Engineer: The target is a peptidase S9 prolyl oligopeptidase catalytic domain-containing protein from a Gammaproteobacteria bacterium.

Target sequence: MIVVSAANSGNDANVLDRREPLAVLAAHNVLQRYRIDPSRVYVGGFSGGSRVALRLALGYPDLFHAALLNAGSDPIGDAQIPLPPVPLFHQFQESTRLVYLTGKNDNEHLDQDARSRRSMQDWCVFDVAIKTMPWIGHEAADPTEFDRALTALTGDRREADKLGGCRAHIETQLAAQLREVEDLIANNKSEQARAALSKIDARYGGLAAPRSIELAEKIDPADAGRRARRD

Starting nanobody sequence: QVQLQESGGGLVQAGGSLRLSCAASGSTVSKNYVTWYRQAPGKQREWVATMLPDGFTDYASSVEGRFTLSRDNAKNTVYLQMNSLKPEDTAVYYCNLKEGSKDYWGQGTQVTVSS

Structure prediction before any mutation:
């Protein structure tokens, strides 16, 4: 087992500007230097680092195949952590395991975990395990509890019989909402179309792309041109 | 006031089964953490298993695969199904309910496993 930690990735670092890129670069460097089973690359962290680990697992499911979430997590979707495009999100649902590991006396982070796990259920993410630490509060896992969590993280993938039906329901709802925006555009109801599209983007994130972007351009071609020049 | 009543303990031969019950009043098992602990004579209290409010469960390594938690919300009761019992499982079993930062304890139920 090789354990890698990026330099200058402490709690003061901006998550999107430093901590995520540094972790991805470190994983790439190790994969180039060692014979690694690519299906056994995992990410983990404590507290703020745990929230980064969740974002990495969601954004890079082709690199990280499980996340160890020690005392820090967030909901996905609904403008919390934006969902990635469909191909990546399908891979996350199908092949990524999440292991939550939070001290029984750490009520704040247990509450964060509960909200995070509800979002996993809402977004058809079923390969989720919890390991409790019955004696401690907001602390990094000790070797015994870490070993239990690592065993859970590397265990056999559980079958999710309900994934197909759950995913189809979400995708049907999204398609219906995008159709509603198309109808509003066709009836020259631009303000209503814009409001509806904004709600779709907030809830679904990258799952709605590229169609949500195409519809945004139809509503306001002049605004789409201004955004393109600024990019 | 919150009260917990354990039941289902007793004497059983090794390899046998028992089902422990923890019935709560004054608090709701489906909204709180419910944990089983056990204590053998001369030993420290040991964590056995926890049921989370959302129904997730976790088990100590010594009992995983043999013990199973379940819950009946209508009876406000958590069950610990104990299979393939070993003499090492002999202890007083305590139910704990954690409501926020408050812990409530039952009186315990004796489990004795003979060889």

Analyst: All structures and effects discussed here are computed predictions, not measurements.

Engineer: Numbering sequentially along each chain, what does Glu99→Lys in the binder's CDR3 do?

Analyst: It is predicted to be neutral. Neither side chain keeps a steady contact with the target, which probably explains why reversing the charge matters so little. The starting design remains the current lead.

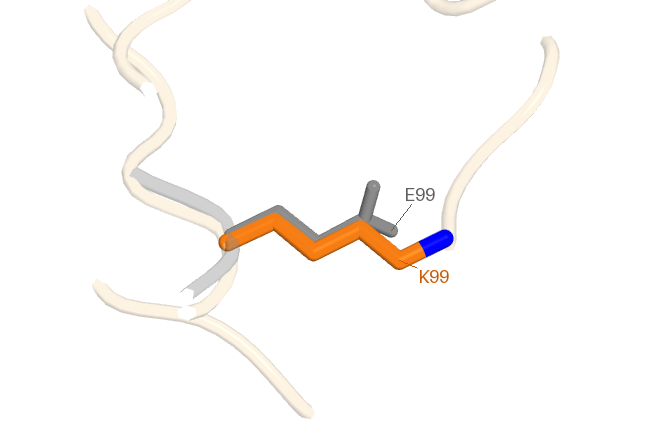
Glu99→Lys, with no target residue near enough to draw; close-ups show old side chains gray, new ones orange and target residues blue. The close-ups each come from a single predicted structure, whose polar contacts are dashed; the description keeps to bonds found in a majority of the models.

Engineer: What about Thr50→Ser with Phe56→Gly, both in CDR2?

Analyst: The pair is predicted to destabilize the complex severely and is dropped. Thr50 only grazes the target's Thr132, whereas Phe56 rests against its Arg117, Val128 and Ile130. The variant has no reliable pose. Stripping the ring from that largely nonpolar patch is the likelier cause, though the replacements aren't separated.

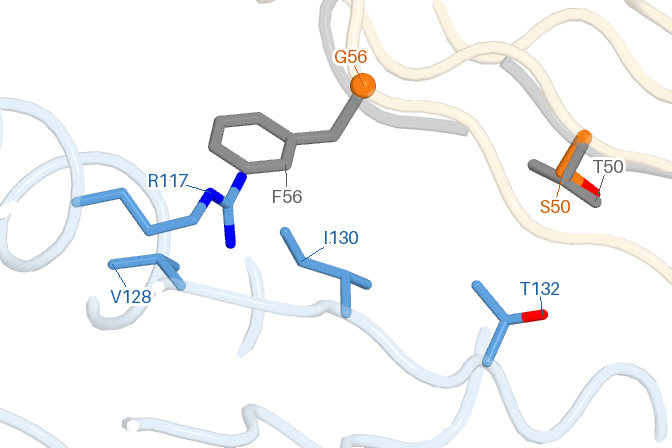
Phe56→Gly and Thr50→Ser laid onto the earlier pose, with target Arg117, Val128, Ile130 and Thr132.

Engineer: And Asp58→Gln, also in CDR2?

Analyst: The calculation strongly disfavors it, so Asp58 stays. The aspartate forms salt bridges with target Lys131 and Arg148 and hydrogen-bonds to Thr132, including its backbone. Glutamine is longer and uncharged, so it presumably cannot sustain that network, and no dependable pose emerges.

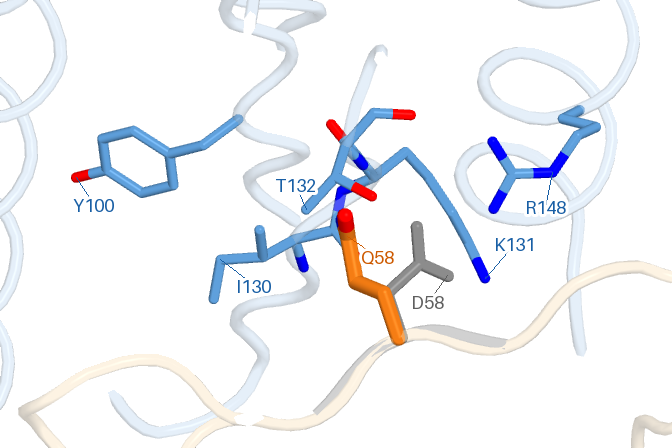
Asp58→Gln laid onto the earlier pose, near target Lys131, Thr132 and Arg148.

Engineer: Next come Asp54→Arg in CDR2 and Asn96→Glu in CDR3.

Analyst: Together they are predicted to be highly damaging, and neither is kept. In the current lead, Asp54 pairs with target Arg117 and Asn96 hydrogen-bonds to target Lys104. The variant's placement is uncertain. Setting one arginine against another could be repulsive, but Glu96 may share the blame.

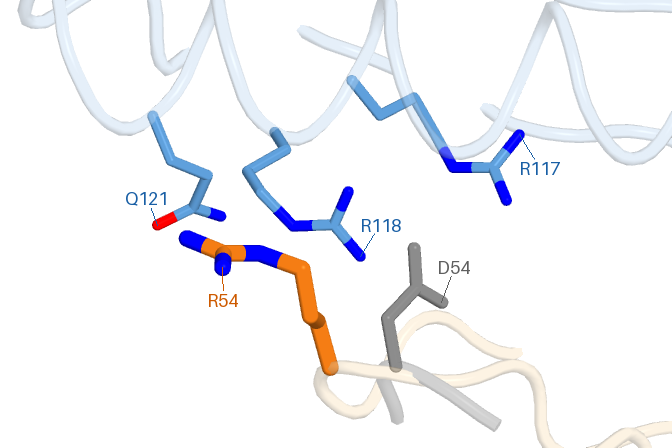
Asp54→Arg with target Arg117, Arg118 and Gln121.

Engineer: How does Tyr33→Leu in CDR1 fare with Phe56→Tyr?

Analyst: They are predicted to be tolerated, without displacing the current lead. Tyr56 covers the same patch as phenylalanine, while Leu33 only brushes target Leu110, where Tyr33 packed. In CDR3, Gly100's backbone replaces Ser101 as a hydrogen-bond partner of target Asn107. The binder's Lys98 loses its bond to Lys104's backbone but gains contact with Asn105. These shifts may roughly cancel.

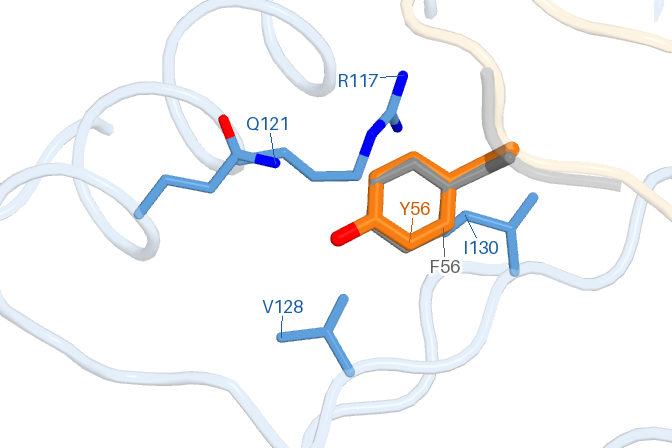
Phe56→Tyr with target Arg117, Gln121, Val128 and Ile130.

Engineer: What happens with Tyr33→Val plus Asp103→Glu in CDR3?

Analyst: This pair is predicted to improve binding and becomes the current lead. Asp103 had no steady partner, but Glu103 forms a salt bridge with target Lys104. Val33 gives up Leu110 and only skims Lys104. The binder's Asp58 and Lys98 add packing on Ile130 and Asn105 respectively, and Gly100 again takes over from Ser101. The new charge pairing plausibly helps, though neither replacement is isolated.

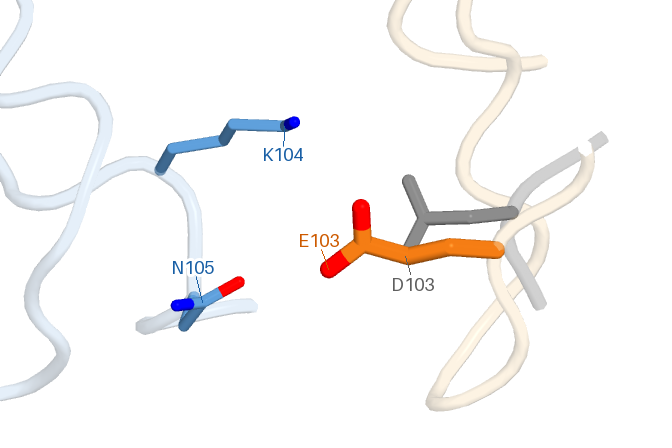
Asp103→Glu with target Lys104 and Asn105.

Engineer: From there, Lys98→Arg with Glu103→Gln?

Analyst: They are predicted to impair binding badly and are discarded. Lys98 lies against target Lys104 and Asn105 and hydrogen-bonds to Asn107, which a bulkier arginine may not manage. Glutamine also lacks the charge for Glu103's salt bridge. With no trustworthy pose, either could be responsible.

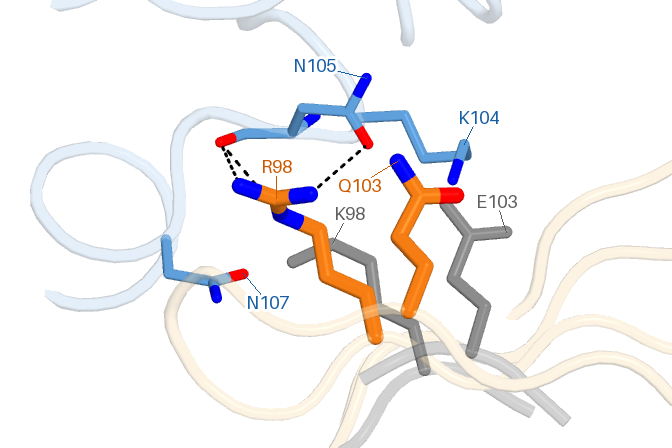
Lys98→Arg and Glu103→Gln with target Lys104, Asn105 and Asn107.

Engineer: What about Val33→Tyr with Phe56→Glu?

Analyst: The calculation disfavors them heavily, and the current lead stands. Val33 has little contact to lose, and tyrosine was accommodated there at the start. No convincing pose forms, and suspicion falls mainly on Glu56, which would put a charge beside the target's nonpolar Val128 and Ile130.

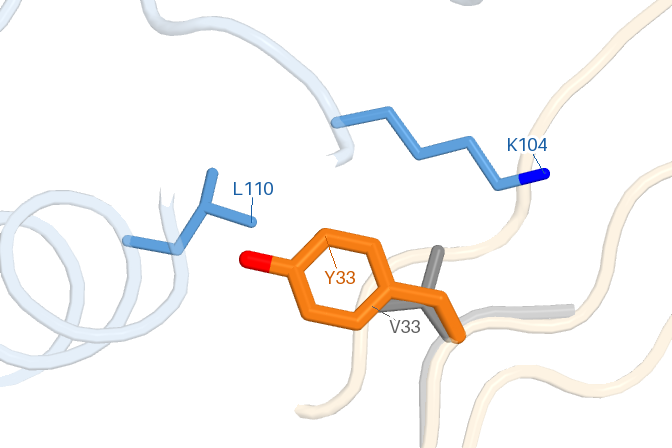
Val33→Tyr laid onto the earlier pose, with target Lys104 and Leu110.

Engineer: And Val33→Trp with Asp58→Gln?

Analyst: A large destabilization of the complex is predicted, so both are set aside. The variant cannot be placed reliably. Gln58 alone was already very damaging, probably by breaking the network with target Lys131, Thr132 and Arg148, so this round says little about tryptophan.

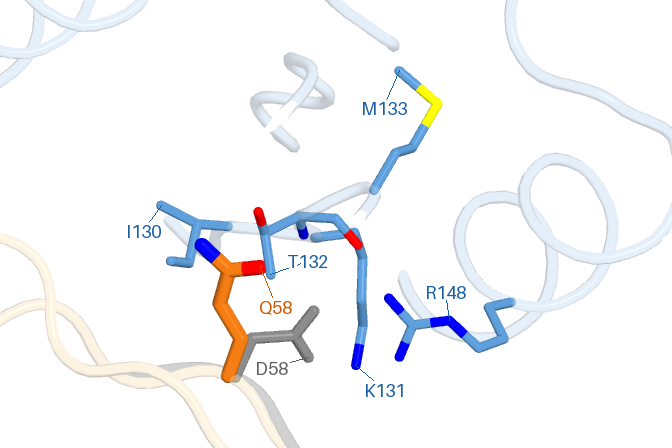
Asp58→Gln laid onto the earlier pose, near target Ile130, Lys131, Thr132 and Arg148.

Engineer: What does Thr35→Leu in CDR1 do?

Analyst: It is predicted to be beneficial and joins the current lead. Thr35 by now makes only glancing contact with target Lys104, whereas leucine packs against it. Lysine has a long hydrocarbon stem, which likely suits a larger nonpolar neighbor. The binder also gains hydrogen bonds from Tyr37 to Pro134's backbone and from Thr50 to Thr132, while its Glu64 loses a salt bridge with Lys131.

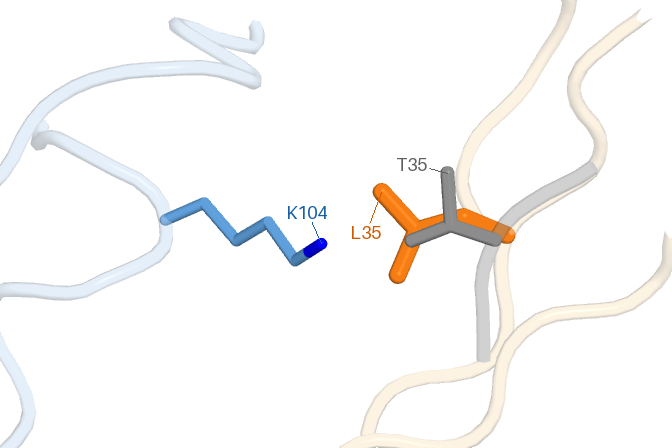
Thr35→Leu with target Lys104.

Engineer: How about Phe56→Glu alone?

Analyst: It is predicted to be strongly deleterious, so Phe56 stays. The ring's packing on target Arg117, Val128 and Ile130 gives way to an unresolved pose. Glutamate might seem a match for Arg117, but nonpolar cover for this patch appears to matter more.

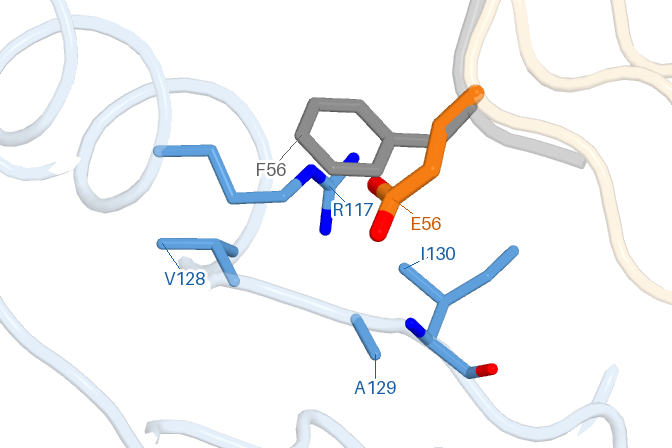
Phe56→Glu laid onto the earlier pose, with target Arg117, Val128 and Ile130.

Engineer: And Asp58→Glu?

Analyst: That is predicted to impair binding severely and isn't adopted. The charge is preserved, yet no credible pose results. Aspartate's fit among target Ile130, Lys131, Thr132 and Arg148 seems too exact to allow an extra methylene.

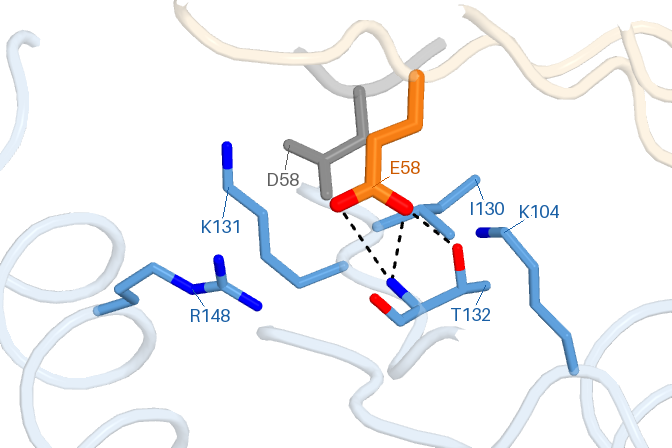
Asp58→Glu near target Ile130, Lys131, Thr132 and Arg148.

Engineer: What comes of Val33→Trp with Phe56→Leu?

Analyst: The combination is predicted to stabilize the complex and becomes the current lead. Val33 has no lasting contact at this stage, while tryptophan reaches target Leu110. Leu56 holds on to Ile130 but lets go of Arg117 and Val128. The Tyr37–Pro134, Lys98–Asn105 and Gly100–Asn107 contacts between binder and target also lapse. New hydrophobic packing on Leu110 may outweigh those losses, but the credit belongs to the pair.

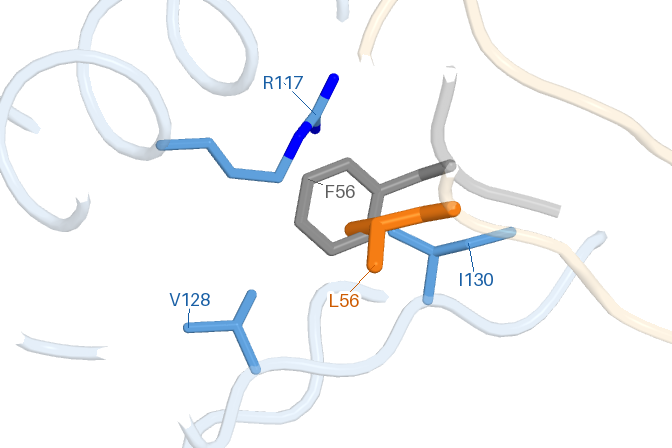
Phe56→Leu with target Arg117, Val128 and Ile130.

Engineer: Next, Asp58→Phe with Lys98→Leu?

Analyst: These are predicted to be very damaging and go no further. Neither nonpolar side chain can reproduce the polar contacts of the original: Asp58's with target Lys131, Thr132 and Arg148, or Lys98's with Lys104's backbone and Asn107. No firm pose is found, and their separate costs are unknown.

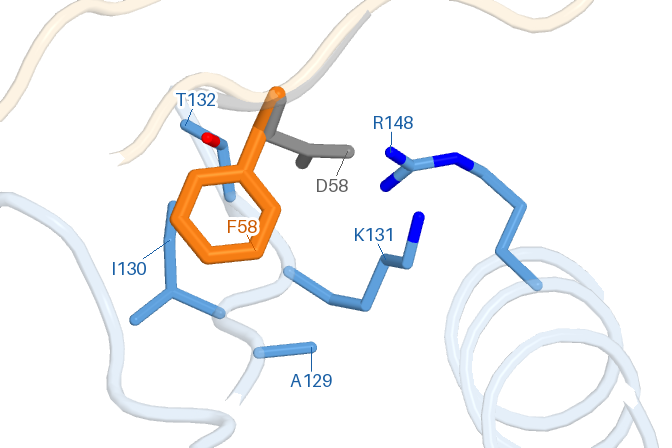
Asp58→Phe laid onto the earlier pose, near target Ile130, Lys131, Thr132 and Arg148.

Engineer: What about Tyr59→Asp in CDR2 with Glu103→Asp?

Analyst: The predicted effect is neutral, leaving the current lead unchanged. Position 59 hydrogen-bonds to target Arg148 through its backbone, which aspartate does too. Asp103 keeps the salt bridge with Lys104, so in this setting either acid appears to serve.

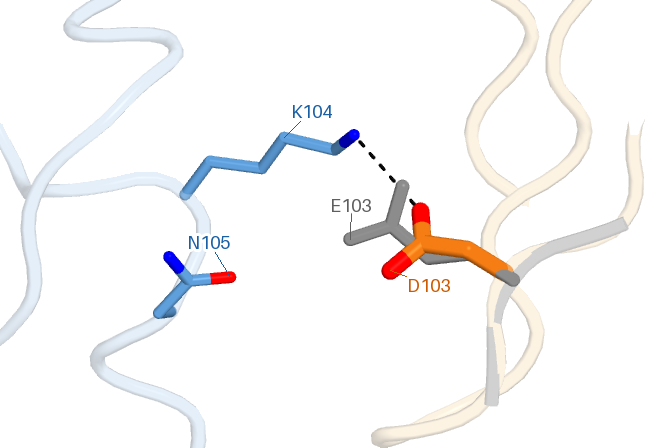
Glu103→Asp with target Lys104 and Asn105.

Engineer: And Glu99→Lys on this background?

Analyst: Again it is predicted to be tolerated, with no gain to carry forward. Neither residue engages the target steadily. The binder's Asn96 loses its hydrogen bond to Lys104, apparently at little cost.

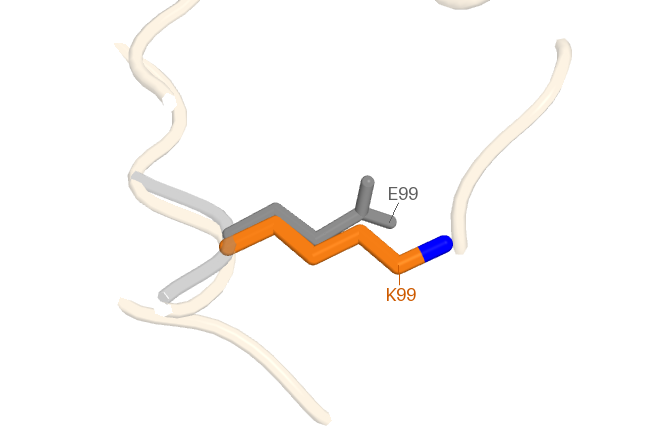
Glu99→Lys, with no target residue near enough to draw.

Engineer: What does Asp54→Thr do?

Analyst: It is strongly disfavored by the calculation, and Asp54 stays. The salt bridge to target Arg117 disappears, threonine finds no steady partner, the pose shifts, and the binder's Asn96 loses its bond to Lys104. That suggests the charge pair helps hold the nanobody in position.

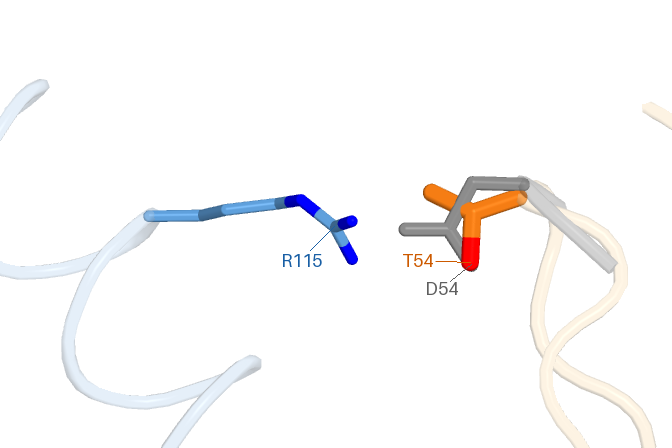
Asp54→Thr, with the old binder laid onto the new pose, near target Arg115.

Engineer: Which design comes out best overall?

Analyst: The one carrying Tyr33→Trp, Thr35→Leu, Phe56→Leu and Asp103→Glu. It is predicted to bind far better than the start, with a confidently modelled interface.

Final sequence: QVQLQESGGGLVQAGGSLRLSCAASGSTVSKNWVLWYRQAPGKQREWVATMLPDGLTDYASSVEGRFTLSRDNAKNTVYLQMNSLKPEDTAVYYCNLKEGSKEYWGQGTQVTVSS

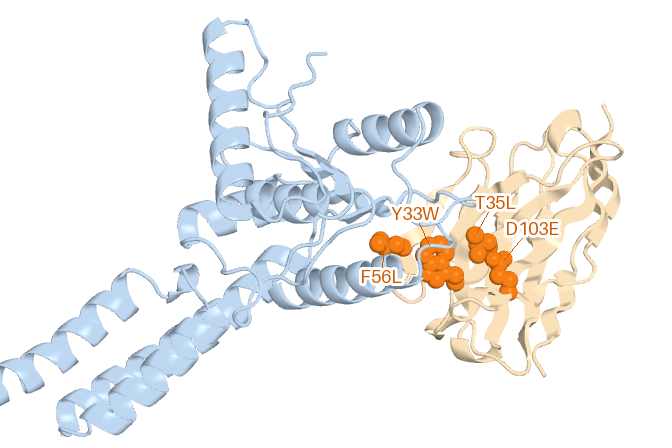
The final complex, with the target pale blue, the binder pale orange and side chains that differ from the start as orange spheres.

Engineer: So what does this target want from a binder?

Analyst: The predictions favor acids facing its basic residues: binder Asp58 against Lys131, Arg148 and neighboring Thr132, Asp54 against Arg117, and either acid at 103 against Lys104. They also favor nonpolar packing, with Leu35 on Lys104 and, as a pair, Trp33 on Leu110 and Leu56 on Ile130. Aromatic rings fit at 56 too.

Binder Lys98, which bonds to Lys104's backbone and Asn107, looks worth keeping, though it was never replaced alone. Framework Tyr37 and Trp47 pack on the target's Trp135 and Pro134 respectively and remain untested. Position 99 and the side chain at 59 appear permissive.

The predictions argue against replacing Asp58, even with glutamate, removing the acid at 54, or putting glutamate, and probably glycine, at 56.